# Variants of an antibody Fv against mouse CD33

The target is the Ig-like V-type domain of mouse myeloid cell surface antigen CD33.

Target sequence (residues written without a prefix): QDLEFQLVAPESVTVEEGLCVHVPCSVFYPSIKLTLGPVTGSWLRKGVSLHEDSPVATSDPRQLVQKATQGRFQLLGDPQKHDCSLFIRDAQKNDTGMYFFRVV

Starting Fv (heavy chain H: and light chain L:, each numbered sequentially): VH: QLQLQESGPGLVKPSETLTLTCTVSGGSISSDYYYWVWIRQPPGKGLEWIGHIDGGGFTYYNPSLKSRVTVSVDTSKNQFSLKLNSVAATDTALYYCARADFFSSSPFRMIWGQGTLVTVSS VL: QSALTQPASVSGSPGQSITISCTGTSSFIRFSNFLSWYQQHPGKAPELMIYKASKRPSGVSDRFSGSKSGNTASLTISGLQAEDEADYYCSSLVLDHQLVFGGGTKLTVL

Structure prediction before any mutation:
């Protein structure tokens, strides 16, 4: 059983400091994933230290998000409905970086 | 050996509903690993995706057809179906059903049926 | 008009190489790992020739190759043969799980 996750999302987005941006994202996975338990998803920033695995946005209510992005990064999509769309409000210059999405 | 076979009317009058069924043999439609796909090809023209349904029951439709199209599964008959409402002459096409693989090593690879021609004529 | 643009026709002589292009926006080409090429002979269903932009399924000749650069995918057929005369379609699975096809390219072998 070769169960894998695939995304379709913009390679990059640009937003002026202080403004908002919507990042459209679709996630693909076999539907058996839904029968194994709730599907959750998280956006993470690449290149931070190994002990800083906190997401910038998540659908898992038990998982803490990074304080620097708390309240500003919002996972709008429901990963159980194959949607990983991310909303960023009040963008800051320090938000510049590489991000990826993880399904659990 | 997996085989898909389309069935349904060859002739439909304008404004009526087109219903096509794809019978799956040599495999189970209940599998959670595949998309079940409808595609059409008007005579002398290119391929057009209509919609598909996955094993969890999620449906996805071509936006240009979404208001008129429904795709469904009947697991007891190992079939999936296309319903296209309010047909017009522009819906005349060769209709294919297909199974799309949901593996990362062969993403969205399709196995096609033979196709069935549907003519919309008054 | 199709969101994936292909030339309407290409031609080549036996033994030569030809390339068919497929161009779209970033959401159709660069952002998707689901780019495929199909060959369709008259009266037959399409047959997969290339998946993931560059991979061949078993049973497909190594004369067929694919690549992707920027917003353009390419199918190259080397050692062109009469049996390669067919219609060729690129396709991609994109945002909102939509499957798109290019408009198709008729290959003529002269």
């Amino acid at each position: 059983q070769d169960l894998e996750f695939q995304l379709v999302a913009p390679e990059s987005v640009t937003v002026e400091e202080g403004l908002c941006v919507h990042v459209p994202c679709s996630v693909f996975y076999p539907s058996i994933k839904l029968t194994l338990g709730p599907v959750t998803g998280s956006w993470l920033r690449k290149g931070v230290s190994l002990h800083e695995d906190s997401p910038v946005a998540t659908s898992d209510p038990r998982q803490l998000v990074q304080k620097a992005t708390q309240g500003r990064f919002q996972l709008l999509g429901d990963p159980q409905k194959h949607d990983c769309s991310l909303f960023i409000r009040d963008a800051q210059k320090n938000d510049t970086g590489m991000y990826f999405f993880r399904v659990v | 050996q997996l085989q898909l076979q389309e069935s349904g009317p060859g002739l439909v009058k304008p404004s009526e509903t087109l219903t096509l069924t794809c019978t799956v043999s040599g495999g189970s439609i209940s599998s959670d690993y595949y998309y079940w796909v409808w595609i059409r090809q008007p005579p002398g023209k290119g391929l057009e995706w209509i919609g598909h349904i996955d094993g969890g029951g999620f449906t996805y439709y071509n936006p240009s057809l979404k208001s008129r199209v429904t795709v469904s599964v009947d697991t007891s008959k190992n079939q999936f179906s296309l319903k296209l409402n309010s047909v017009a002459a522009t819906d005349t096409a060769l209709y294919y059903c297909a199974r799309a693989d949901f593996f990362s090593s062969s993403p969205f690879r399709m196995i096609w049926g033979q196709g069935t021609l549907v003519t919309v004529s008054s | 008009q199709s969101a994936l643009t292909q030339p309407a026709s290409v031609s080549g002589s036996p033994g030569q190489s030809i390339t068919i292009s497929c161009t779209g926006t970033s959401s159709f080409i660069r952002f998707s790992n689901f780019l495929s090429w199909y060959q369709q002979h008259p009266g037959k269903a399409p047959e997969l020739m290339i998946y993931k932009a560059s991979k061949r399924p078993s049973g497909v000749s190594d004369r067929f190759s694919g690549s992707k650069s920027g917003n353009t995918a390419s199918l190259t057929i080397s050692g062109l043969q009469a049996e390669d005369e067919a219609d060729y379609y690129c396709s991609s699975l994109v945002l909102d799980h939509q499957l798109v096809f290019g408009g198709g390219t008729k290959l003529t072998v002269l």

Every structure and every effect on binding described here comes from computation rather than experiment.

## The target's H82 and E11 loops

Trial 1 combines H:D54E in CDR-H2 with L:H97Y in CDR-L3 and is predicted to weaken binding relative to the starting design. There, H:D54 only grazes target H82, while L:H97 rests against both F28 and H82. Both swaps enlarge a side chain near H82, so crowding is plausible, but the variant cannot be placed reliably enough to show it. The starting design remains the running best.

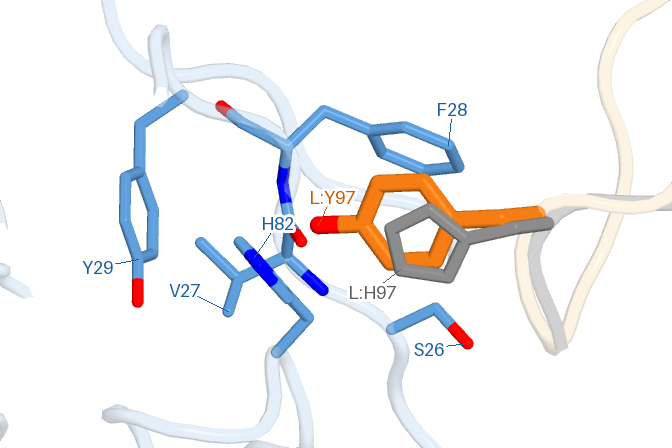
L:H97Y is overlaid on the earlier design's pose near F28 and H82, with the old side chain gray, the new one orange and target residues blue. Only one of the repeated predictions is pictured each time, with dashes for its possible hydrogen bonds; the text follows the consensus of the predictions, so the two can differ.

Trial 2 makes three swaps, L:R30Q, L:F31M and L:L95Y, which together are expected to reduce affinity. In CDR-L1, L:R30 forms a salt bridge with E11, and L:F31 lies against the same residue. In CDR-L3, L:L95 fits against V8, P24 and C25. Glutamine cannot supply the positive charge, and tyrosine may be too bulky for the leucine's place, but no dependable pose separates these possibilities. The swaps are dropped.

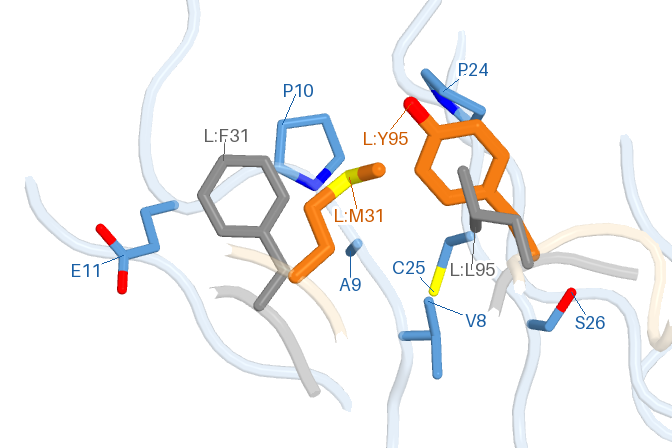
L:L95Y and L:F31M are shown with V8, E11, P24 and C25.

## Target F28 and its neighbours

In trial 3, H:D32I with H:F102N is predicted to weaken binding greatly. H:D32 in CDR-H1 makes backbone hydrogen bonds to S31 and contacts I32 in a short helical segment, while H:F102 in CDR-H3 covers F28, Y29 and P30. A small, polar asparagine seems a poor match for those three rings, although the new geometry is uncertain and either swap could be responsible. Neither is kept.

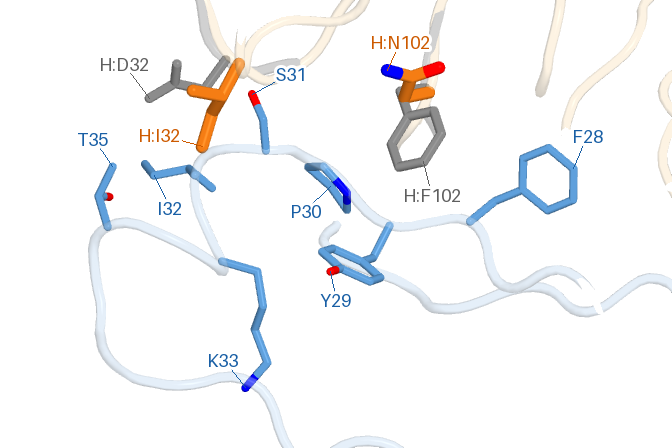
H:D32I and H:F102N are overlaid on the earlier pose beside F28, Y29, P30, S31 and I32.

Trial 4 pairs H:F102M with L:L93Y and is expected to reduce affinity sharply. Both original side chains contact F28, one from CDR-H3 and the other from CDR-L3. Methionine stays hydrophobic but lacks a flat ring, and tyrosine adds bulk and a hydroxyl. The fit around F28 may suffer, though the variant has no trustworthy pose to confirm this, and it is set aside.

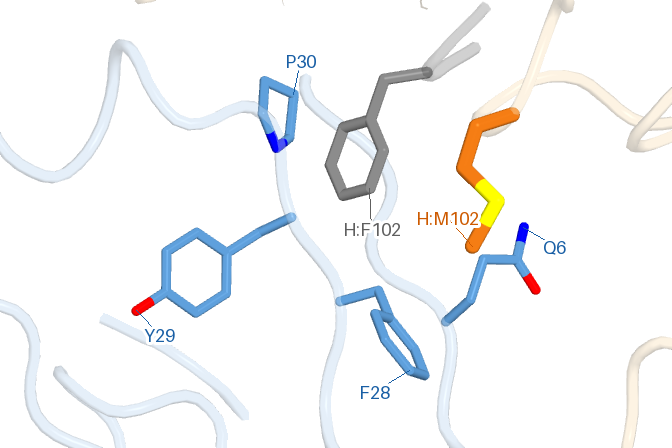
H:F102M is shown with Q6, F28, Y29 and P30.

With H:D32E and L:R30F, trial 5 leaves predicted affinity about the same. Glutamate preserves the hydrogen bonds to S31 and the packing on S31 and I32, as suits a contact made largely through the backbone. L:F30 gives up the E11 salt bridge and only brushes L7, but nearby L:F28 now settles against A9 and P10. That packing may offset the lost charge pair. The running best is unchanged.

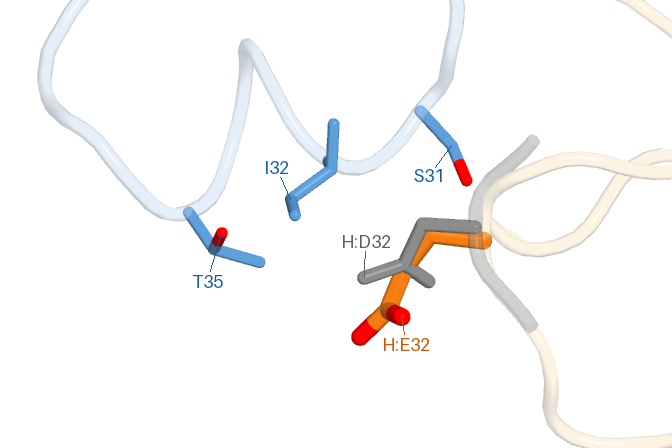
H:D32E is shown beside S31, I32 and T35.

Trial 6 introduces H:Y35S, H:F102I and L:V94A, a set predicted to weaken binding substantially. H:Y35 in CDR-H1 lightly touches F28, L:V94 in CDR-L3 lightly touches V8 and F28, and H:F102 spans F28 to P30. Shrinking all three may leave the surface around F28 poorly supported. The new contacts cannot be assigned with confidence, and the set is discarded.

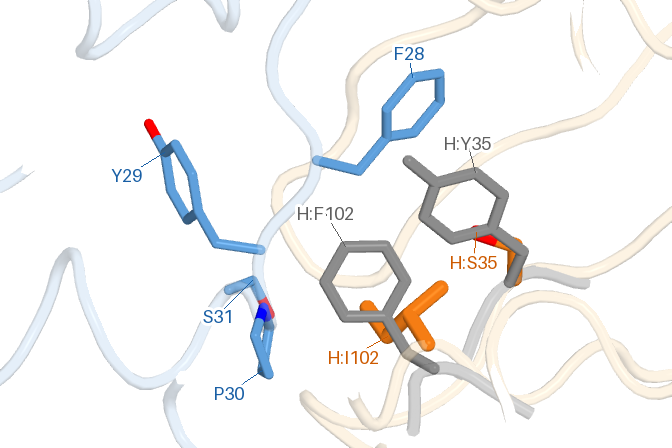
H:F102I and H:Y35S are shown with F28, Y29, P30 and S31.

The CDR-L3 swaps of trial 7, L:L93K and L:D96E, are expected to reduce affinity greatly. L:L93 offers F28 a nonpolar surface, and L:D96 bonds to S26 through its backbone. Glutamate could in principle keep that bond, whereas lysine brings a charge that is costly to bury. Lysine is thus the likelier cause, but the swaps are not separated and the pose is unreliable. Neither is carried forward.

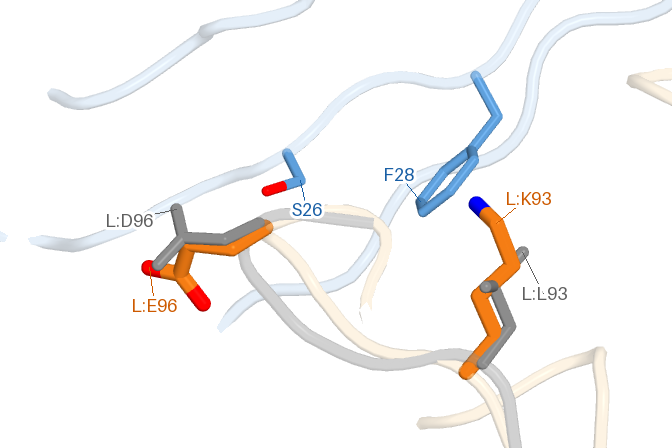
L:L93K and L:D96E are overlaid on the earlier pose next to S26 and F28.

Trial 8 combines H:F102I with L:V94G and is predicted to strengthen binding. Isoleucine retains only a marginal contact with F28, and glycine, like the valine before it, just reaches V8 and F28. Elsewhere, H:Y60 gains a hydrogen bond to H82, while H:D32 loses a backbone bond to S31. The local contacts do not explain the gain, though glycine may let CDR-L3 settle differently. Because H:F102I also appears in trial 6, that loss probably depends on its partner swaps. This variant becomes the running best.

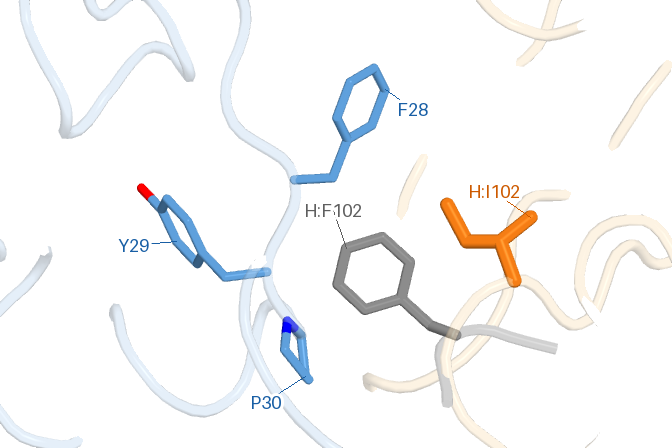
H:F102I is shown with F28, Y29 and P30.

## CDR-L1 and the heavy-chain loops

In trial 9, L:F31L and L:F34N are expected to reduce affinity. In the running best, L:F31 lies along A9, P10 and E11, but leucine reaches only E11. L:F34 covers the strand residues Q6, V8 and F28, whereas asparagine offers just a hydrogen bond to Q6. L:H97 gains contact with S26, and the bond from H:Y60 to H82 disappears. The smaller side chains appear to surrender more packing than the new contacts repay, and both swaps are dropped.

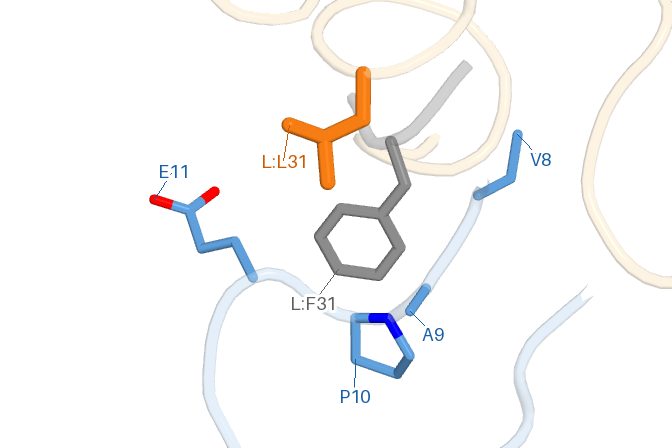
L:F31L is shown beside V8, A9, P10 and E11.

Trial 10 places H:P107R in CDR-H3 and L:L99W in CDR-L3, and the pair is expected to enhance affinity. Neither position holds a steady contact with the target before or after. However, H:D32 regains its backbone bond to S31 and adds a side-chain bond to S31 and a backbone bond with I32, while H:Y33 loses contact with P30. The effect is probably indirect, perhaps through loop shape or packing between the two chains. Both swaps join the running best.

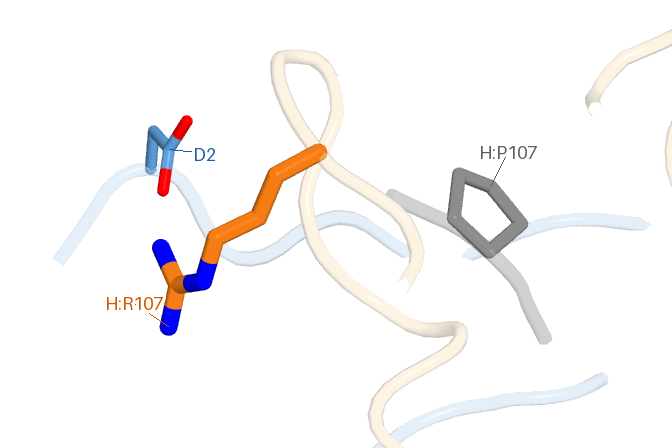
H:P107R is shown with D2, the old binder being overlaid on the new pose.

Trial 11, with H:Y33D and H:S106R, is predicted to leave binding essentially unchanged. Tyrosine in CDR-H1 contacts L3 and I32, whereas aspartate contacts P30. Arginine in CDR-H3 loses the serine's hydrogen bond to D2 and finds no stable partner. The bond from H:S104 to D2 also goes, as do some of those from H:D32 to S31 and I32. The contacts do not explain why these losses cost so little. The swaps are not kept.

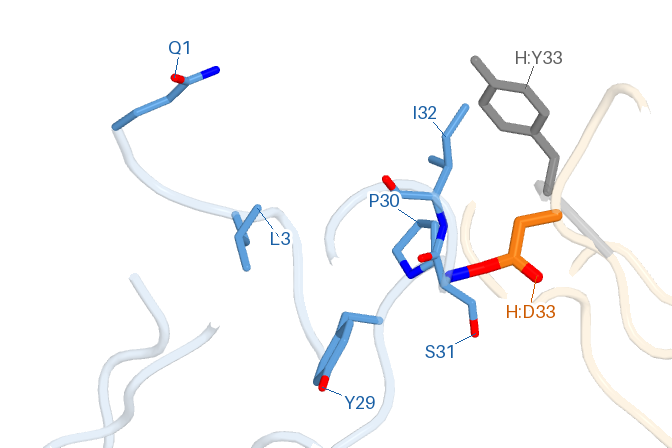
H:Y33D is shown with L3, P30, S31 and I32.

H:F58Y and L:G94A, the swaps of trial 12, are predicted to weaken binding markedly. The CDR-H2 tyrosine keeps the packing on K81 and H82 and adds a hydrogen bond to the Q80 backbone, while alanine remains at the fringe of V8 and F28. Farther away, H:S105 and H:S106 lose hydrogen bonds to D2. Alanine at this position also accompanies the loss in trial 6, which hints at an effect on loop conformation, but neither trial isolates it. The running best stands.

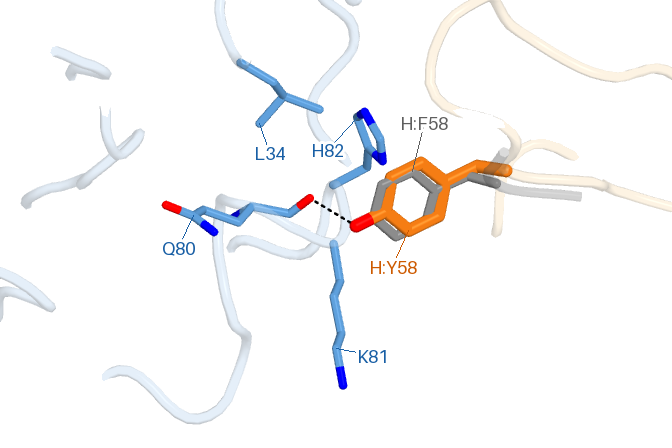
H:F58Y is shown with L34, Q80, K81 and H82.

Trial 13 introduces L:N33R and L:F34R into CDR-L1 and is expected to reduce affinity by a wide margin. L:R33, like the asparagine, only skims Q6. L:R34 contacts and hydrogen-bonds to Q6 but gives up the phenylalanine's packing on F28, and H:D32 loses its side-chain bond to S31. As in trial 9, a polar bond to Q6 seems a poor exchange for aromatic packing, and the adjacent positive charges may also repel. Neither swap is retained.

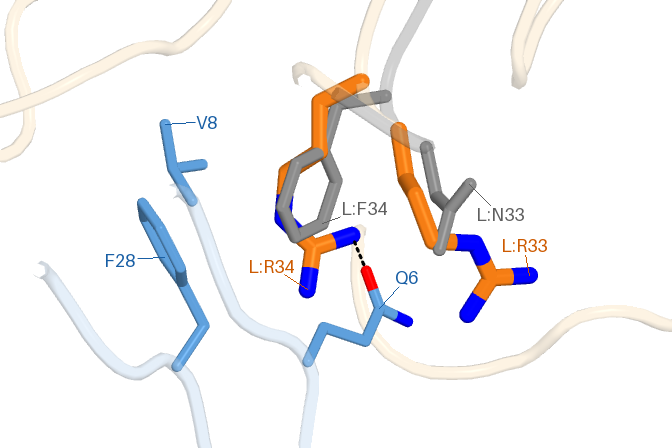
L:F34R and L:N33R are shown with Q6, V8 and F28.

## The target's N-terminal segment and CDR-L3

In trial 14, H:S105K, L:F31D and L:D96G together are predicted to strengthen binding. The CDR-H3 lysine keeps the backbone pairing with D2 and trades the serine's side-chain bond for broader packing along D2, L3 and E4, an acidic stretch that should suit its charge. L:D31 still contacts A9 and P10 and bonds to the E11 backbone, despite lying near that residue's negative charge. L:G96 preserves the backbone bond to S26. In addition, L:R30 packs against E11, and L:H97 exchanges its S26 contact for a bond to the V27 backbone. No single swap can be credited, and all three enter the running best.

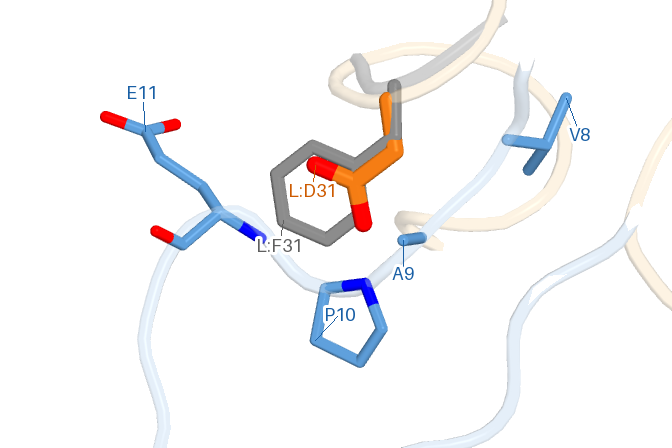
L:F31D is shown beside V8, A9, P10 and E11.

Trial 15 combines H:Y33D with L:H97N and is expected to reduce affinity steeply. H:Y33 rests against Q1, L3 and I32, while aspartate makes only glancing contact with P30, S31 and I32. L:N97 still meets F28 but loses the histidine's packing on H82 and its hydrogen bonds to V27 and H82. Bonds from H:D32 to I32, H:Y60 to H82 and H:F103 to E4 also vanish. Since H:Y33D is tolerated in trial 11, L:H97N is the likelier cause, although the backgrounds differ. Both are discarded.

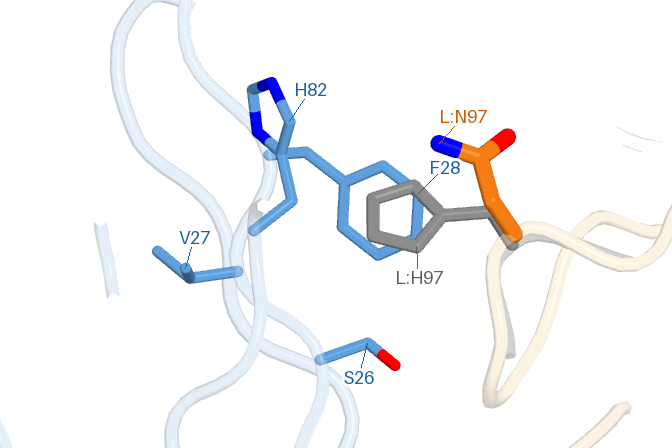
L:H97N is shown with S26, V27, F28 and H82.

For trial 16, H:K105N with L:L93V, no appreciable change in affinity is predicted. Asparagine leaves D2 and L3 and hydrogen-bonds to E4, while H:F103 loses its backbone pairing with E4 and L:K52 its salt bridge to it. These changes may roughly cancel. Valine maintains the contact with F28, suggesting that a smaller aliphatic side chain can serve there. The running best stays as it is.

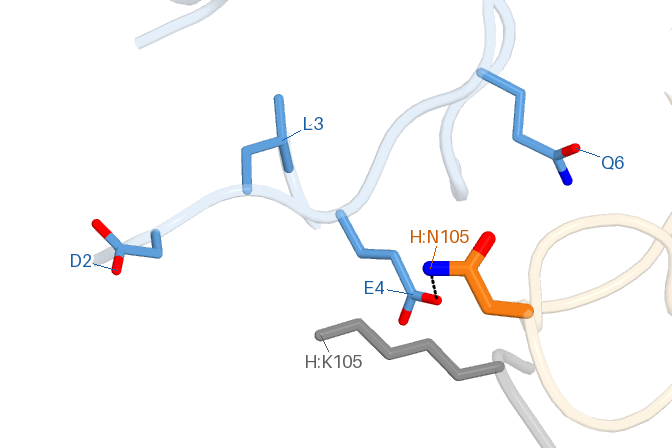
H:K105N is shown with D2, L3, E4 and Q6.

## The whole interface

The best design overall comes from trial 14. It carries H:F102I, H:S105K, H:P107R, L:F31D, L:V94G, L:D96G and L:L99W, and is predicted to bind far more strongly than the starting Fv.

Final Fv: VH: QLQLQESGPGLVKPSETLTLTCTVSGGSISSDYYYWVWIRQPPGKGLEWIGHIDGGGFTYYNPSLKSRVTVSVDTSKNQFSLKLNSVAATDTALYYCARADIFSKSRFRMIWGQGTLVTVSS VL: QSALTQPASVSGSPGQSITISCTGTSSFIRDSNFLSWYQQHPGKAPELMIYKASKRPSGVSDRFSGSKSGNTASLTISGLQAEDEADYYCSSLGLGHQWVFGGGTKLTVL

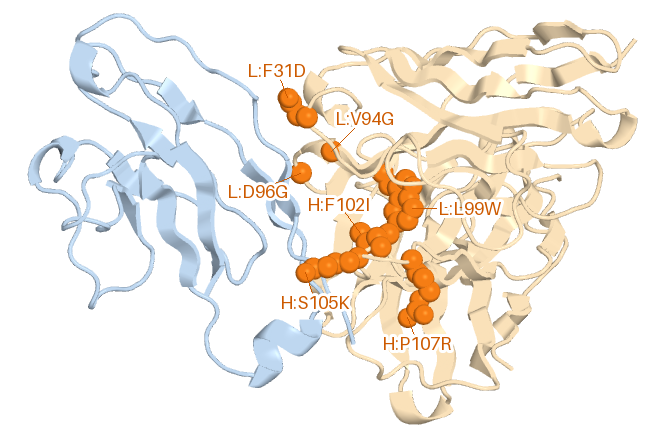
The final complex is shown with the target pale blue, the binder pale orange and side chains that differ from the start as orange spheres.

The predictions favor aromatic and aliphatic packing around target F28. In the final design, this comes from L:F34, L:L93 and H:F103, which covers the F28 to P30 patch first held by H:F102. L:L95 extends the nonpolar surface to V8, P24 and C25. Histidine appears well suited at L:H97, where it combines ring packing with hydrogen bonds, and H:F58 and H:Y60 also engage H82.

Around this centre, the models favor backbone hydrogen bonds, from H:D32 to S31 and I32, from CDR-H3 to D2, E4 and Q6, and from L:G96 to S26. Some of these positions accept more than one side chain. Basic residues at H:K105, L:K52 and L:R30 complement the acidic D2, E4 and E11, though other contacts appear able to replace them. L:G94, H:R107 and L:W99 belong to favored combinations despite little direct contact, possibly because they shape the loops.

The predictions disfavor combinations that put polar residues in place of L:F34, lysine or tyrosine in place of L:L93, asparagine or tyrosine in place of L:H97, or alanine in place of L:G94. Each of these occurs alongside other swaps, but together they suggest preserving the fit around F28, even where giving it up would add a hydrogen bond.